Designing a minibinder against bacterial dephospho-CoA kinase

The chemical problem at this site is that a single binder has to suit several kinds of surface at once. Acidic side chains project from the strands, the loops mix small hydrophobic residues with exposed backbone groups, and a helix presents a histidine beside a tryptophan. The target is bacterial dephospho-CoA kinase, which catalyses the last step of coenzyme A synthesis, and the binder is a helical protein of 79 residues. All structures and outcomes here are computed rather than measured, so each verdict on binding is a prediction from a modelled interface.

Target sequence: MNFKRITIEELAAIISEKLNEHGIDSTLVGGGCVSIYSQNRYQSYDLDYVTYEDMKKVARALEELGFRKKGGQFEHKDCPYFIEFVSPPIAIGDEPIHHFEYHKTKHGTIKMLTPTDSVKDRLASYYHWDDEQGLDQAIDICQTIPEKVNLKDIKKWSAKEGYQEKFQTFQRRLEQ

Starting binder: MFDREESIRRLRRLREEDPDEHARYLAEVLLESEDPDLVVRVYREFFALPEAEVAFYRKFGFGLLQLVRRRFRRALRQR

Backbone model:
């Protein structure tokens, strides 16, 4: 496998399939989802997965691909991307996430956040911290695949979280 | 694209405004300390239990968790 020229989507699929071969259920979250859904308008160099599985079992699986654990992450000398694991369960706001996207590629299937939940993830940082980069990334997803993002759901969630005003800013930016 | 100045602004806001004193202290250490052993210790203390990590990303999203982890990883490499 040539990791020097691999895309983040290709790598995410290869990792997901390797983990699955070892009986490890995993879900891609974070910036990797943004990169995939924005077709690299935003480019993450981290792949974040969530799993309930033992990190020793994960390490064995990833070592078959040449990834080694170093400083809290998995690295490969010929790969520009880092692989990290985040504690379960998967939640944004008050409720756990139970519905996921199964993104099919020629290298395998990636279980990942839905486009709607990826937008919520980026907006959470904007809402709580005025993270303009998070806002830009949320907009990138919505402009790339508008038909796959449920803006009505995001509006309801934003109001429930107390961020109606910041949602209006996001909506105005999106409509421009 | 990673924006270091934006990452610093986010940590400053966490330090100044988060209601959780432990989160404020974590941000202060990540921003101000030149001692990588202190950064590593404070990070590990803050995220010692899995529920602390879960509570963090539920509130702030995976993006801010990713940023905090990046600063922690830098400290590990400096040791």
């Amino acid at each position: 496998m040539n990791f020097k020229r691999i895309t983040i989507e290709e790598l995410a699929a290869i990792i997901s399939e390797k983990l699955n071969e070892h009986g490890i259920d995993s879900t891609l979250v974070g910036g990797g989802c943004v990169s995939i859904y924005s077709q690299n308008r935003y480019q993450s160099y981290d792949l974040d997965y969530v799993t309930y599985e033992d990190m020793k079992k994960v390490a064995r699986a990833l070592e078959e691909l040449g990834f080694r654990k170093k400083g809290g992450q998995f690295e490969h000398k010929d790969c520009p991307y880092f692989i990290e694991f985040v504690s379960p369960p998967i939640a944004i706001g008050d409720e756990p996430i139970h519905h996921f996207e199964y993104h099919k590629t020629k290298h395998g299937t990636i279980k990942m956040l839905t486009p709607t939940d990826s937008v919520k993830d980026r907006l959470a940082s904007y809402y709580h911290w005025d993270d303009e980069q998070g806002l830009d990334q949320a907009i990138d997803i919505c402009q790339t695949i508008p038909e796959k993002v449920n803006l009505k759901d995001i509006k309801k969630w934003s109001a429930k979280e107390g961020y109606q005003e910041k949602f209006q800013t996001f909506q105005r930016r999106l409509e421009q | 694209m990673f924006d270091r100045e934006e990452s610093i602004r986010r940590l400053r806001r966490l330090r100044e405004e988060d209601p959780d004193e432990h989160a404020r202290y974590l941000a202060e250490v990540l921003l101000e300390s030149e001692d990588p052993d202190l950064v590593v210790r404070v990070y590990r203390e803050f995220f010692a239990l899995p529920e602390a990590e879960v509570a963090f990303y539920r509130k702030f999203g995976f993006g801010l968790l990713q940023l905090v982890r990046r600063r922690f990883r830098r400290a590990l490499r400096q040791r």

The binder meets the site mainly through helices 4 and 5. Each candidate is made from, and compared with, the best design so far, called the reference. Its swaps carry forward only if it becomes the new reference.

The first candidate has methionine in place of Leu64 and leucine in place of Arg73, both in binder helix 5, and it is predicted to bind worse. In the reference, Leu64 rests against target Trp129, while Arg73 forms salt bridges with target Asp46 and Glu84 and a hydrogen bond with Gln73. A leucine side chain cannot make those polar interactions, which is a plausible cost. However, the candidate has no reliable pose, and this comparison cannot separate the swaps.

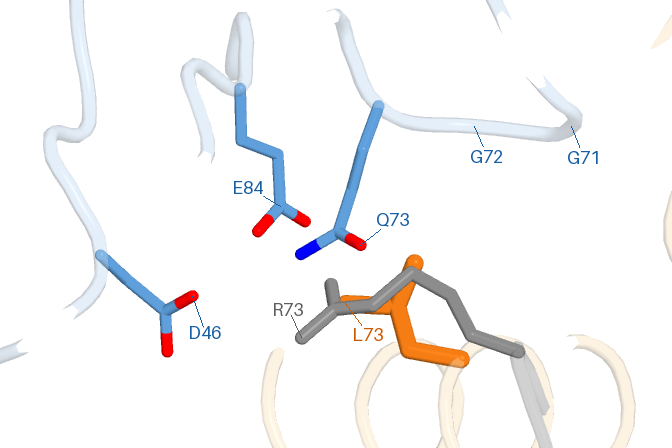
Leucine (orange) in place of binder Arg73 (gray), with target residues including Asp46, Gln73 and Glu84 in blue. Each close-up shows one of several predicted models, with close polar atoms joined by dashes; the text goes by what most predictions agree on, which may be fewer bonds.

With valine in place of Arg58, in helix 4, the modelled interface deteriorates sharply. The arginine lies against target Ala91 and Asp94 and hydrogen-bonds to the backbone of Gly93 and Asp94, partly through its own main chain. The variant cannot be placed with confidence, but a short, beta-branched valine may both lose the side-chain contacts and disturb the backbone pairing.

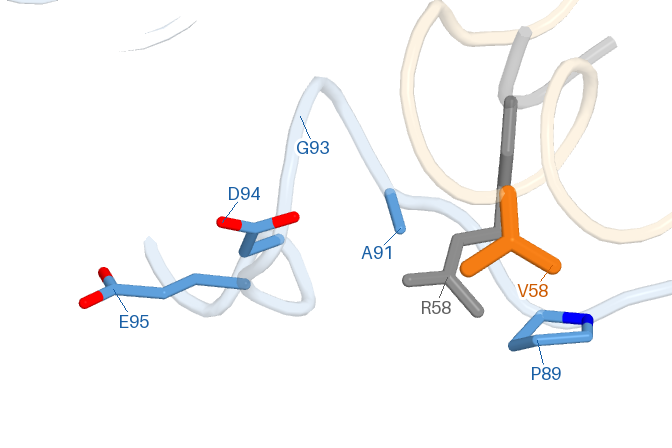
Valine in place of binder Arg58, near target Ala91, Gly93 and Asp94.

Phenylalanine in place of Leu64, together with arginine in place of Leu76, is inferior by the score. These helix 5 leucines touch target Trp129 and Gly71, respectively. One swap brings in a rigid ring and the other a charge, and either might upset the packing. No dependable pose shows which matters.

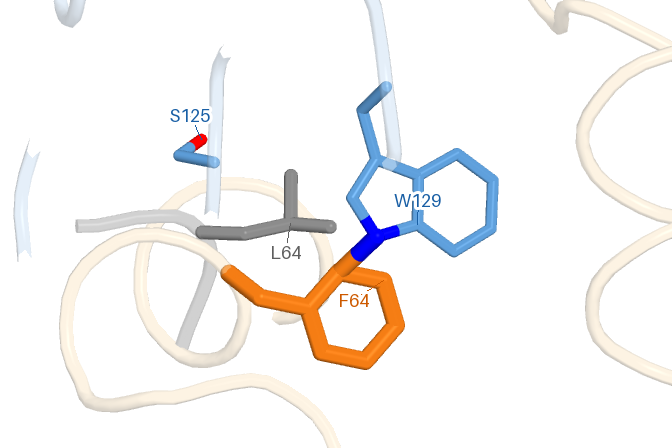
Phenylalanine in place of binder Leu64, with target Ser125 and Trp129.

The next candidate carries only tryptophan in place of Leu64, and the modelled interaction gets much weaker. Aromatic rings can stack favorably, but the space leucine occupies beside target Trp129 probably cannot accommodate a bulky indole. That remains an inference, since the new contacts are unresolved.

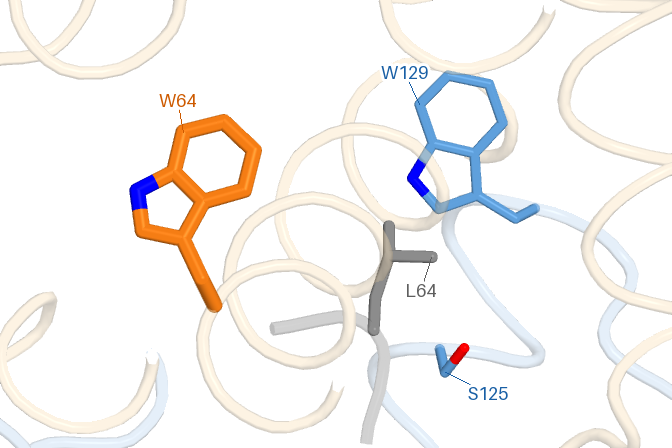
Tryptophan in place of binder Leu64, laid onto the earlier design's pose beside target Ser125 and Trp129.

Valine in place of Met1, combined with methionine in place of Leu64, is predicted to bind far better. Met1 only grazes target Gln43, and Val1 has no lasting contact. Met64 keeps the packing against target Trp129. Elsewhere, binder Ala27 now meets that ring and binder Arg24 hydrogen-bonds to the backbone of target His128. Target Asp131 loses its unfavorable closeness to binder Glu6, along with its salt bridge to binder Arg10.

Flexible, unbranched methionine may let the binder settle more comfortably around the tryptophan, though the swaps are not isolated here. The result also points suspicion at the loss of Arg73 in the first candidate. This design, with Val1 and Met64, becomes the reference.

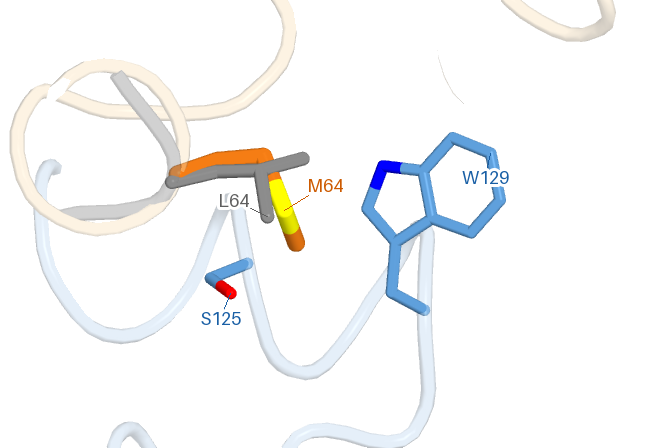
Methionine in place of binder Leu64, with target Ser125 and Trp129.

Glutamate in place of Arg44, in helix 3, is far inferior by the score. Neither residue makes steady contact with the target, so the contacts do not explain the result. The charge reversal could affect the binder's own fold or its overall electrostatics.

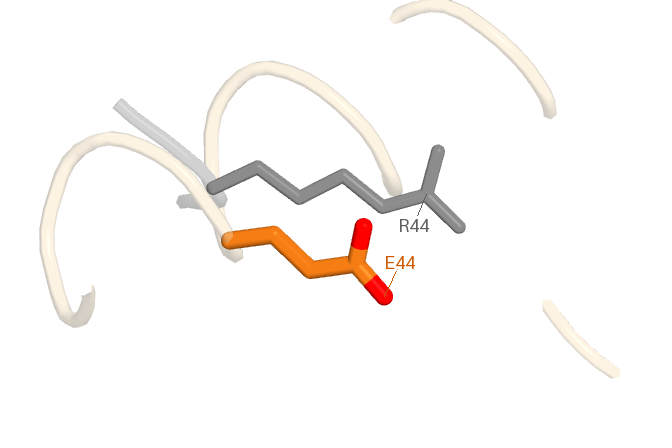
Glutamate in place of binder Arg44, with no target residue close enough to draw.

Putting lysine in place of Met64 makes the modelled interaction much weaker. Lysine still lies against target Trp129, as methionine does, so a long, flexible chain is evidently not enough. The likely cost is bringing a charged amino group into a spot suited to a nonpolar side chain.

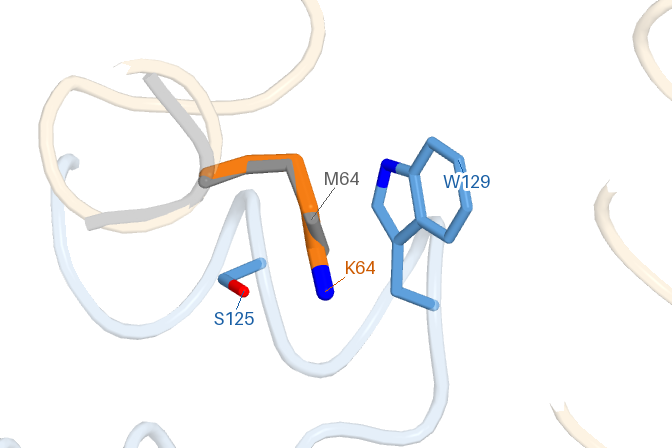
Lysine in place of binder Met64, beside target Ser125 and Trp129.

Another candidate combines threonine in place of Pro50, in helix 4, with arginine in place of Gln66, in helix 5. Its modelled interface deteriorates greatly. Pro50 brushes target Ser87, whereas Thr50 has no consistent partner. Gln66, which in the current reference packs against and hydrogen-bonds to target Asp48, gives way to an arginine that reaches target Asp131 and Gln133 instead. It gains a salt bridge and a hydrogen bond there, but sits near the like charge of target Arg122.

The pose shifts, and although binder Arg69 gains packing with target Glu84, binder Arg24 and Arg70 lose their respective links to target His128 and Asp46. A new salt bridge can thus come with a poorer overall fit, though neither swap alone can be blamed.

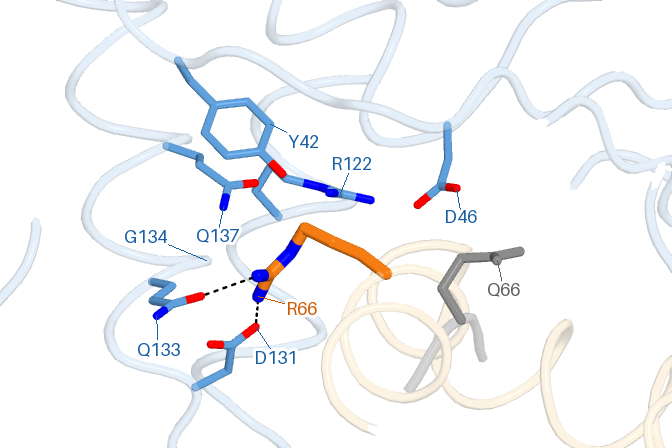
Arginine in place of binder Gln66, with target residues including Arg122, Asp131 and Gln133.

With tyrosine in place of Arg73, the design is predicted to bind far worse. Arginine contacts target Gln73 and pairs with Glu84, while tyrosine lies against target Gly72. Binder Gln66 picks up packing and a hydrogen bond with target Asp46, without making up the difference. Taken with the earlier leucine, this suggests that position 73 needs its positive charge.

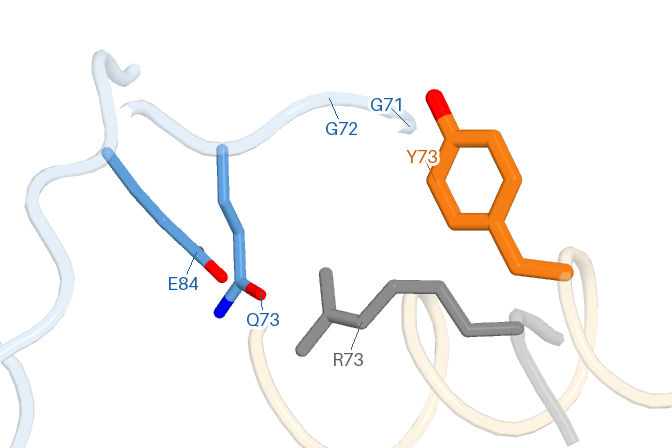
Tyrosine in place of binder Arg73, near target Gly72, Gln73 and Glu84.

Arginine in place of Gln66, paired with serine in place of Arg69, leaves the modelled interaction much weaker. In the reference, Gln66 bonds to target Asp48, and Arg69 makes a salt bridge to target Glu84 and a hydrogen bond to the Phe85 backbone. Serine is neutral and probably too short to take over. No trustworthy pose emerges, and Arg66 may share the responsibility.

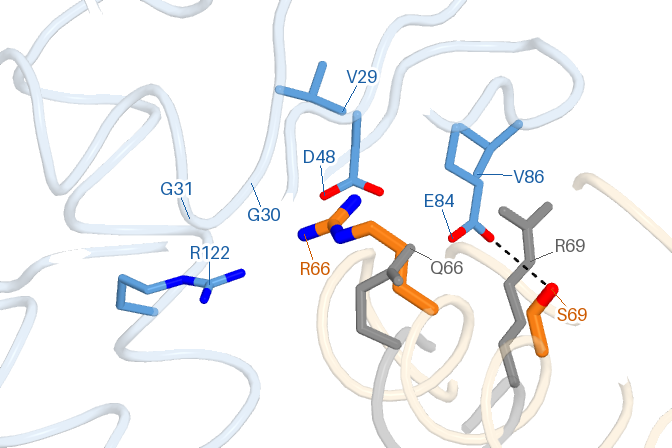
Arginine in place of binder Gln66 and serine in place of Arg69, near target Asp48, Glu84 and Arg122.

Valine in place of Arg24, in helix 2, and tyrosine in place of Phe60, in helix 4, leave predicted binding about the same. Val24 gives up arginine's hydrogen bond to target His128 and only skims Trp129. Tyr60 preserves phenylalanine's packing against both residues and its main-chain hydrogen bond with target Ser125. Binder Leu31 gains contact with Trp129, while binder Lys59 loses its backbone hydrogen bond to His128. Either ring seems acceptable at position 60, and Arg24 looks dispensable, unless the effects cancel. The reference stays.

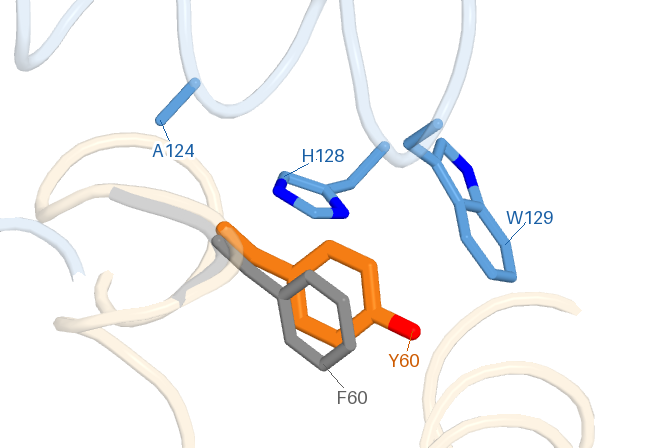
Tyrosine in place of binder Phe60, with target Ala124, His128 and Trp129.

With aspartate in place of Leu49, in the loop before helix 4, the modelled interface improves. Neither side chain holds a contact with the target. Binder Leu31 gains packing against target Trp129 and Lys59 loses its backbone hydrogen bond to target His128, but the previous candidate shows the same changes without benefit, so they do not explain the gain. Aspartate often caps the start of a helix and might steady helix 4. Asp49 joins Val1 and Met64 in the new reference.

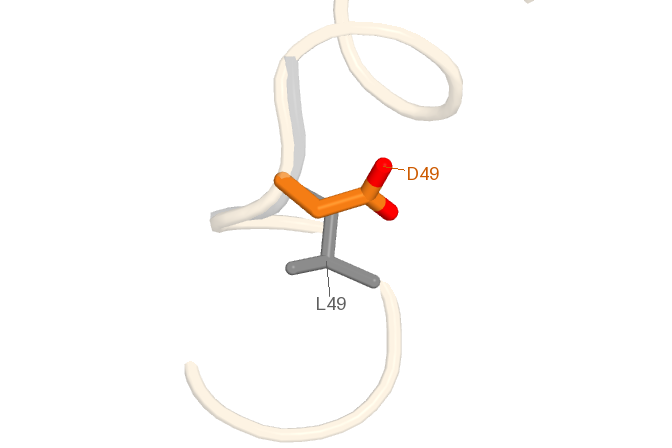
Aspartate in place of binder Leu49, with no target residue near enough to show.

Glutamate in place of Phe62, in helix 5, is far inferior by the score. The phenyl ring nestles against target Val29, Gly30, Val86 and Asp121, and the residue's backbone hydrogen-bonds to Asp121. The variant's placement is uncertain, but glutamate would presumably sacrifice hydrophobic packing and put a negative charge near that aspartate.

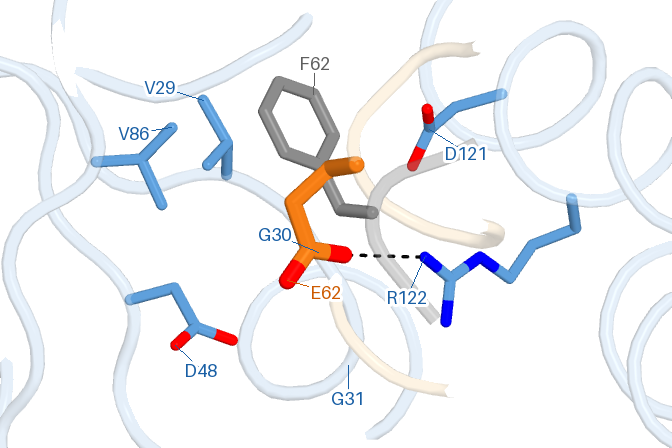
Glutamate in place of binder Phe62, among target Val29, Gly30, Val86 and Asp121.

Methionine in place of Val1, plus phenylalanine in place of His22 in helix 2, leaves the modelled interaction essentially unchanged. Neither position engages the target steadily before or after, and the reference is kept. Since restoring Met1 has no apparent cost here, Met64 is the likelier source of the earlier large gain.

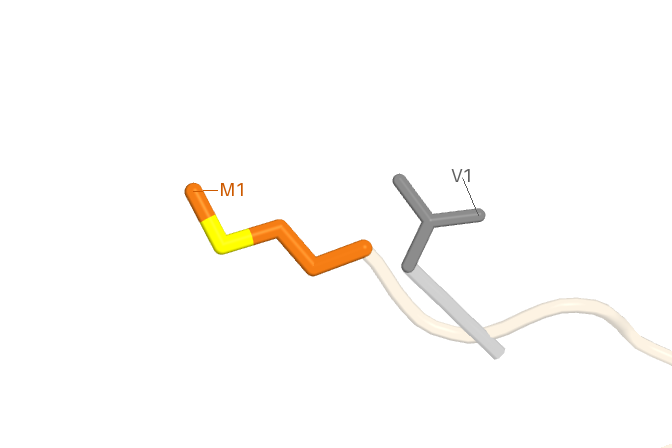
Methionine in place of binder Val1, with no target residue within drawing range.

A candidate with glutamine in place of Arg79 comes out about level with the reference. This is the binder's C-terminal residue, and neither version has a stable target contact, so its charge appears to matter little. The swap is not carried forward.

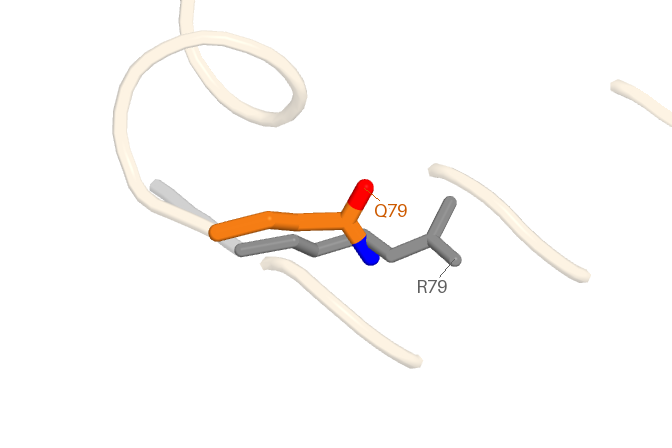
Glutamine in place of binder Arg79, with no target residue close enough to appear.

Leucine in place of Tyr57 and threonine in place of Arg58 give a design predicted to bind far worse. These helix 4 neighbors follow a stretch of the target: Tyr57 leans on Val86 and hydrogen-bonds to the backbone of Ser87 and Pro89, while Arg58 touches Ala91 and pairs its main chain with Gly93. Leucine lacks tyrosine's ring and hydroxyl, and threonine is beta-branched like the earlier valine. Either could hurt, but there is no reliable pose to check.

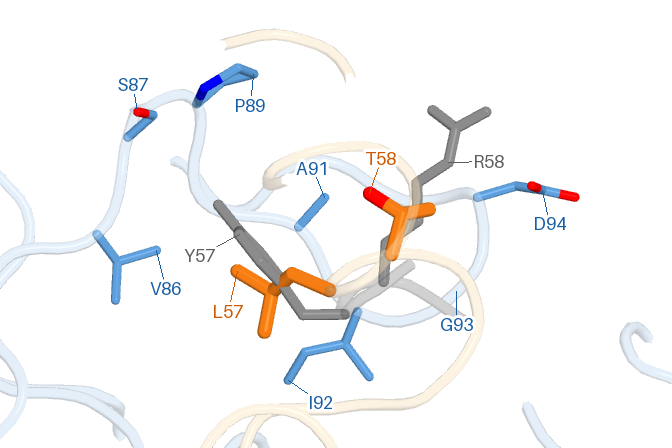
Leucine in place of binder Tyr57 and threonine in place of Arg58, near target Val86, Ser87, Pro89, Ala91 and Gly93.

With phenylalanine in place of Tyr57 and arginine in place of Lys59, the modelled interface deteriorates severely. Both swaps look conservative, yet the binder no longer docks convincingly. Phenylalanine keeps the ring that meets target Val86 but lacks a hydroxyl to offer the nearby backbone. That loss is a plausible cause, although replacing Lys59, which rests against target His128, may also contribute.

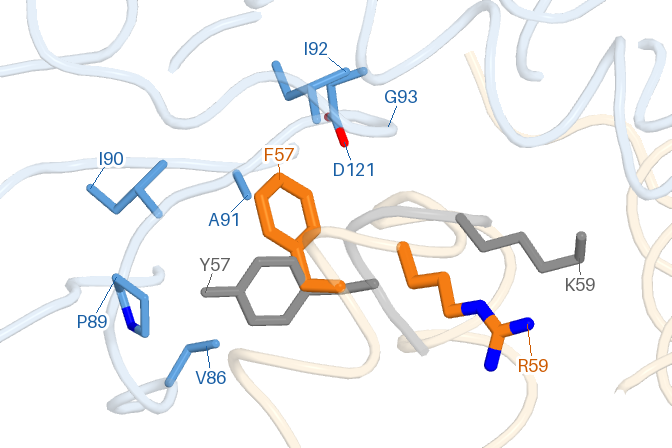
Phenylalanine in place of binder Tyr57 and arginine in place of Lys59, laid onto the earlier design's pose near target Val86, Pro89 and Gly93.

The best design overall has valine in place of Met1, aspartate in place of Leu49 and methionine in place of Leu64. It is predicted to bind far better than the start, and its interface is modelled with confidence.

Final binder: VFDREESIRRLRRLREEDPDEHARYLAEVLLESEDPDLVVRVYREFFADPEAEVAFYRKFGFGMLQLVRRRFRRALRQR

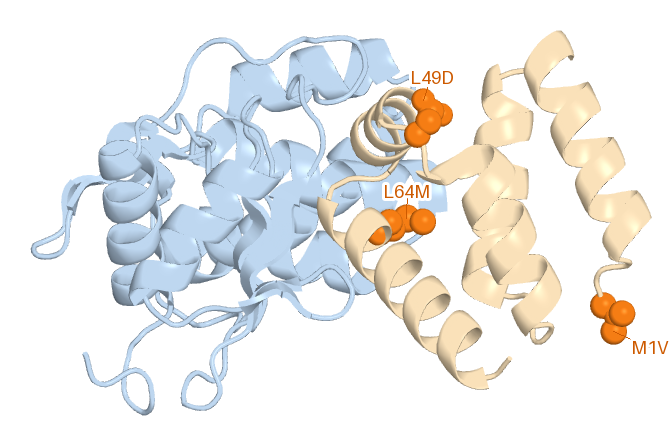
The final complex, with the target pale blue, the binder pale orange and side chains that differ from the start as orange spheres.

For this target, the predictions favor a nonpolar center flanked by well-placed polar groups, carried mostly on binder helices 4 and 5. The center uses Phe62 against target Val29, Gly30 and Val86, supported by Leu65, and phenylalanine or tyrosine at position 60 against target His128 and Trp129. Position 64 does best with a flexible, uncharged side chain, methionine among those tried, which joins binder Ala27 and Leu31 around that tryptophan.

Along the target loop from Ser87 to Gly93, the predictions favor retaining Tyr57 and Arg58 with their hydrogen bonds to the backbone. Binder Glu53 and Val54 also contact this loop but are untested. Facing target Asp46, Asp48 and Glu84, the preferred arrangement is neutral, polar Gln66 with positively charged Arg69, Arg70 and Arg73. Away from the interface, aspartate is favored over leucine at position 49.

The swaps to avoid, on the clearest computed evidence, are glutamate at 62, lysine or tryptophan at 64, valine at 58, tyrosine at 73 and charge reversal at 44. Changes at 57, 59, 66 and 69 also deserve caution, although they are seen only in paired swaps.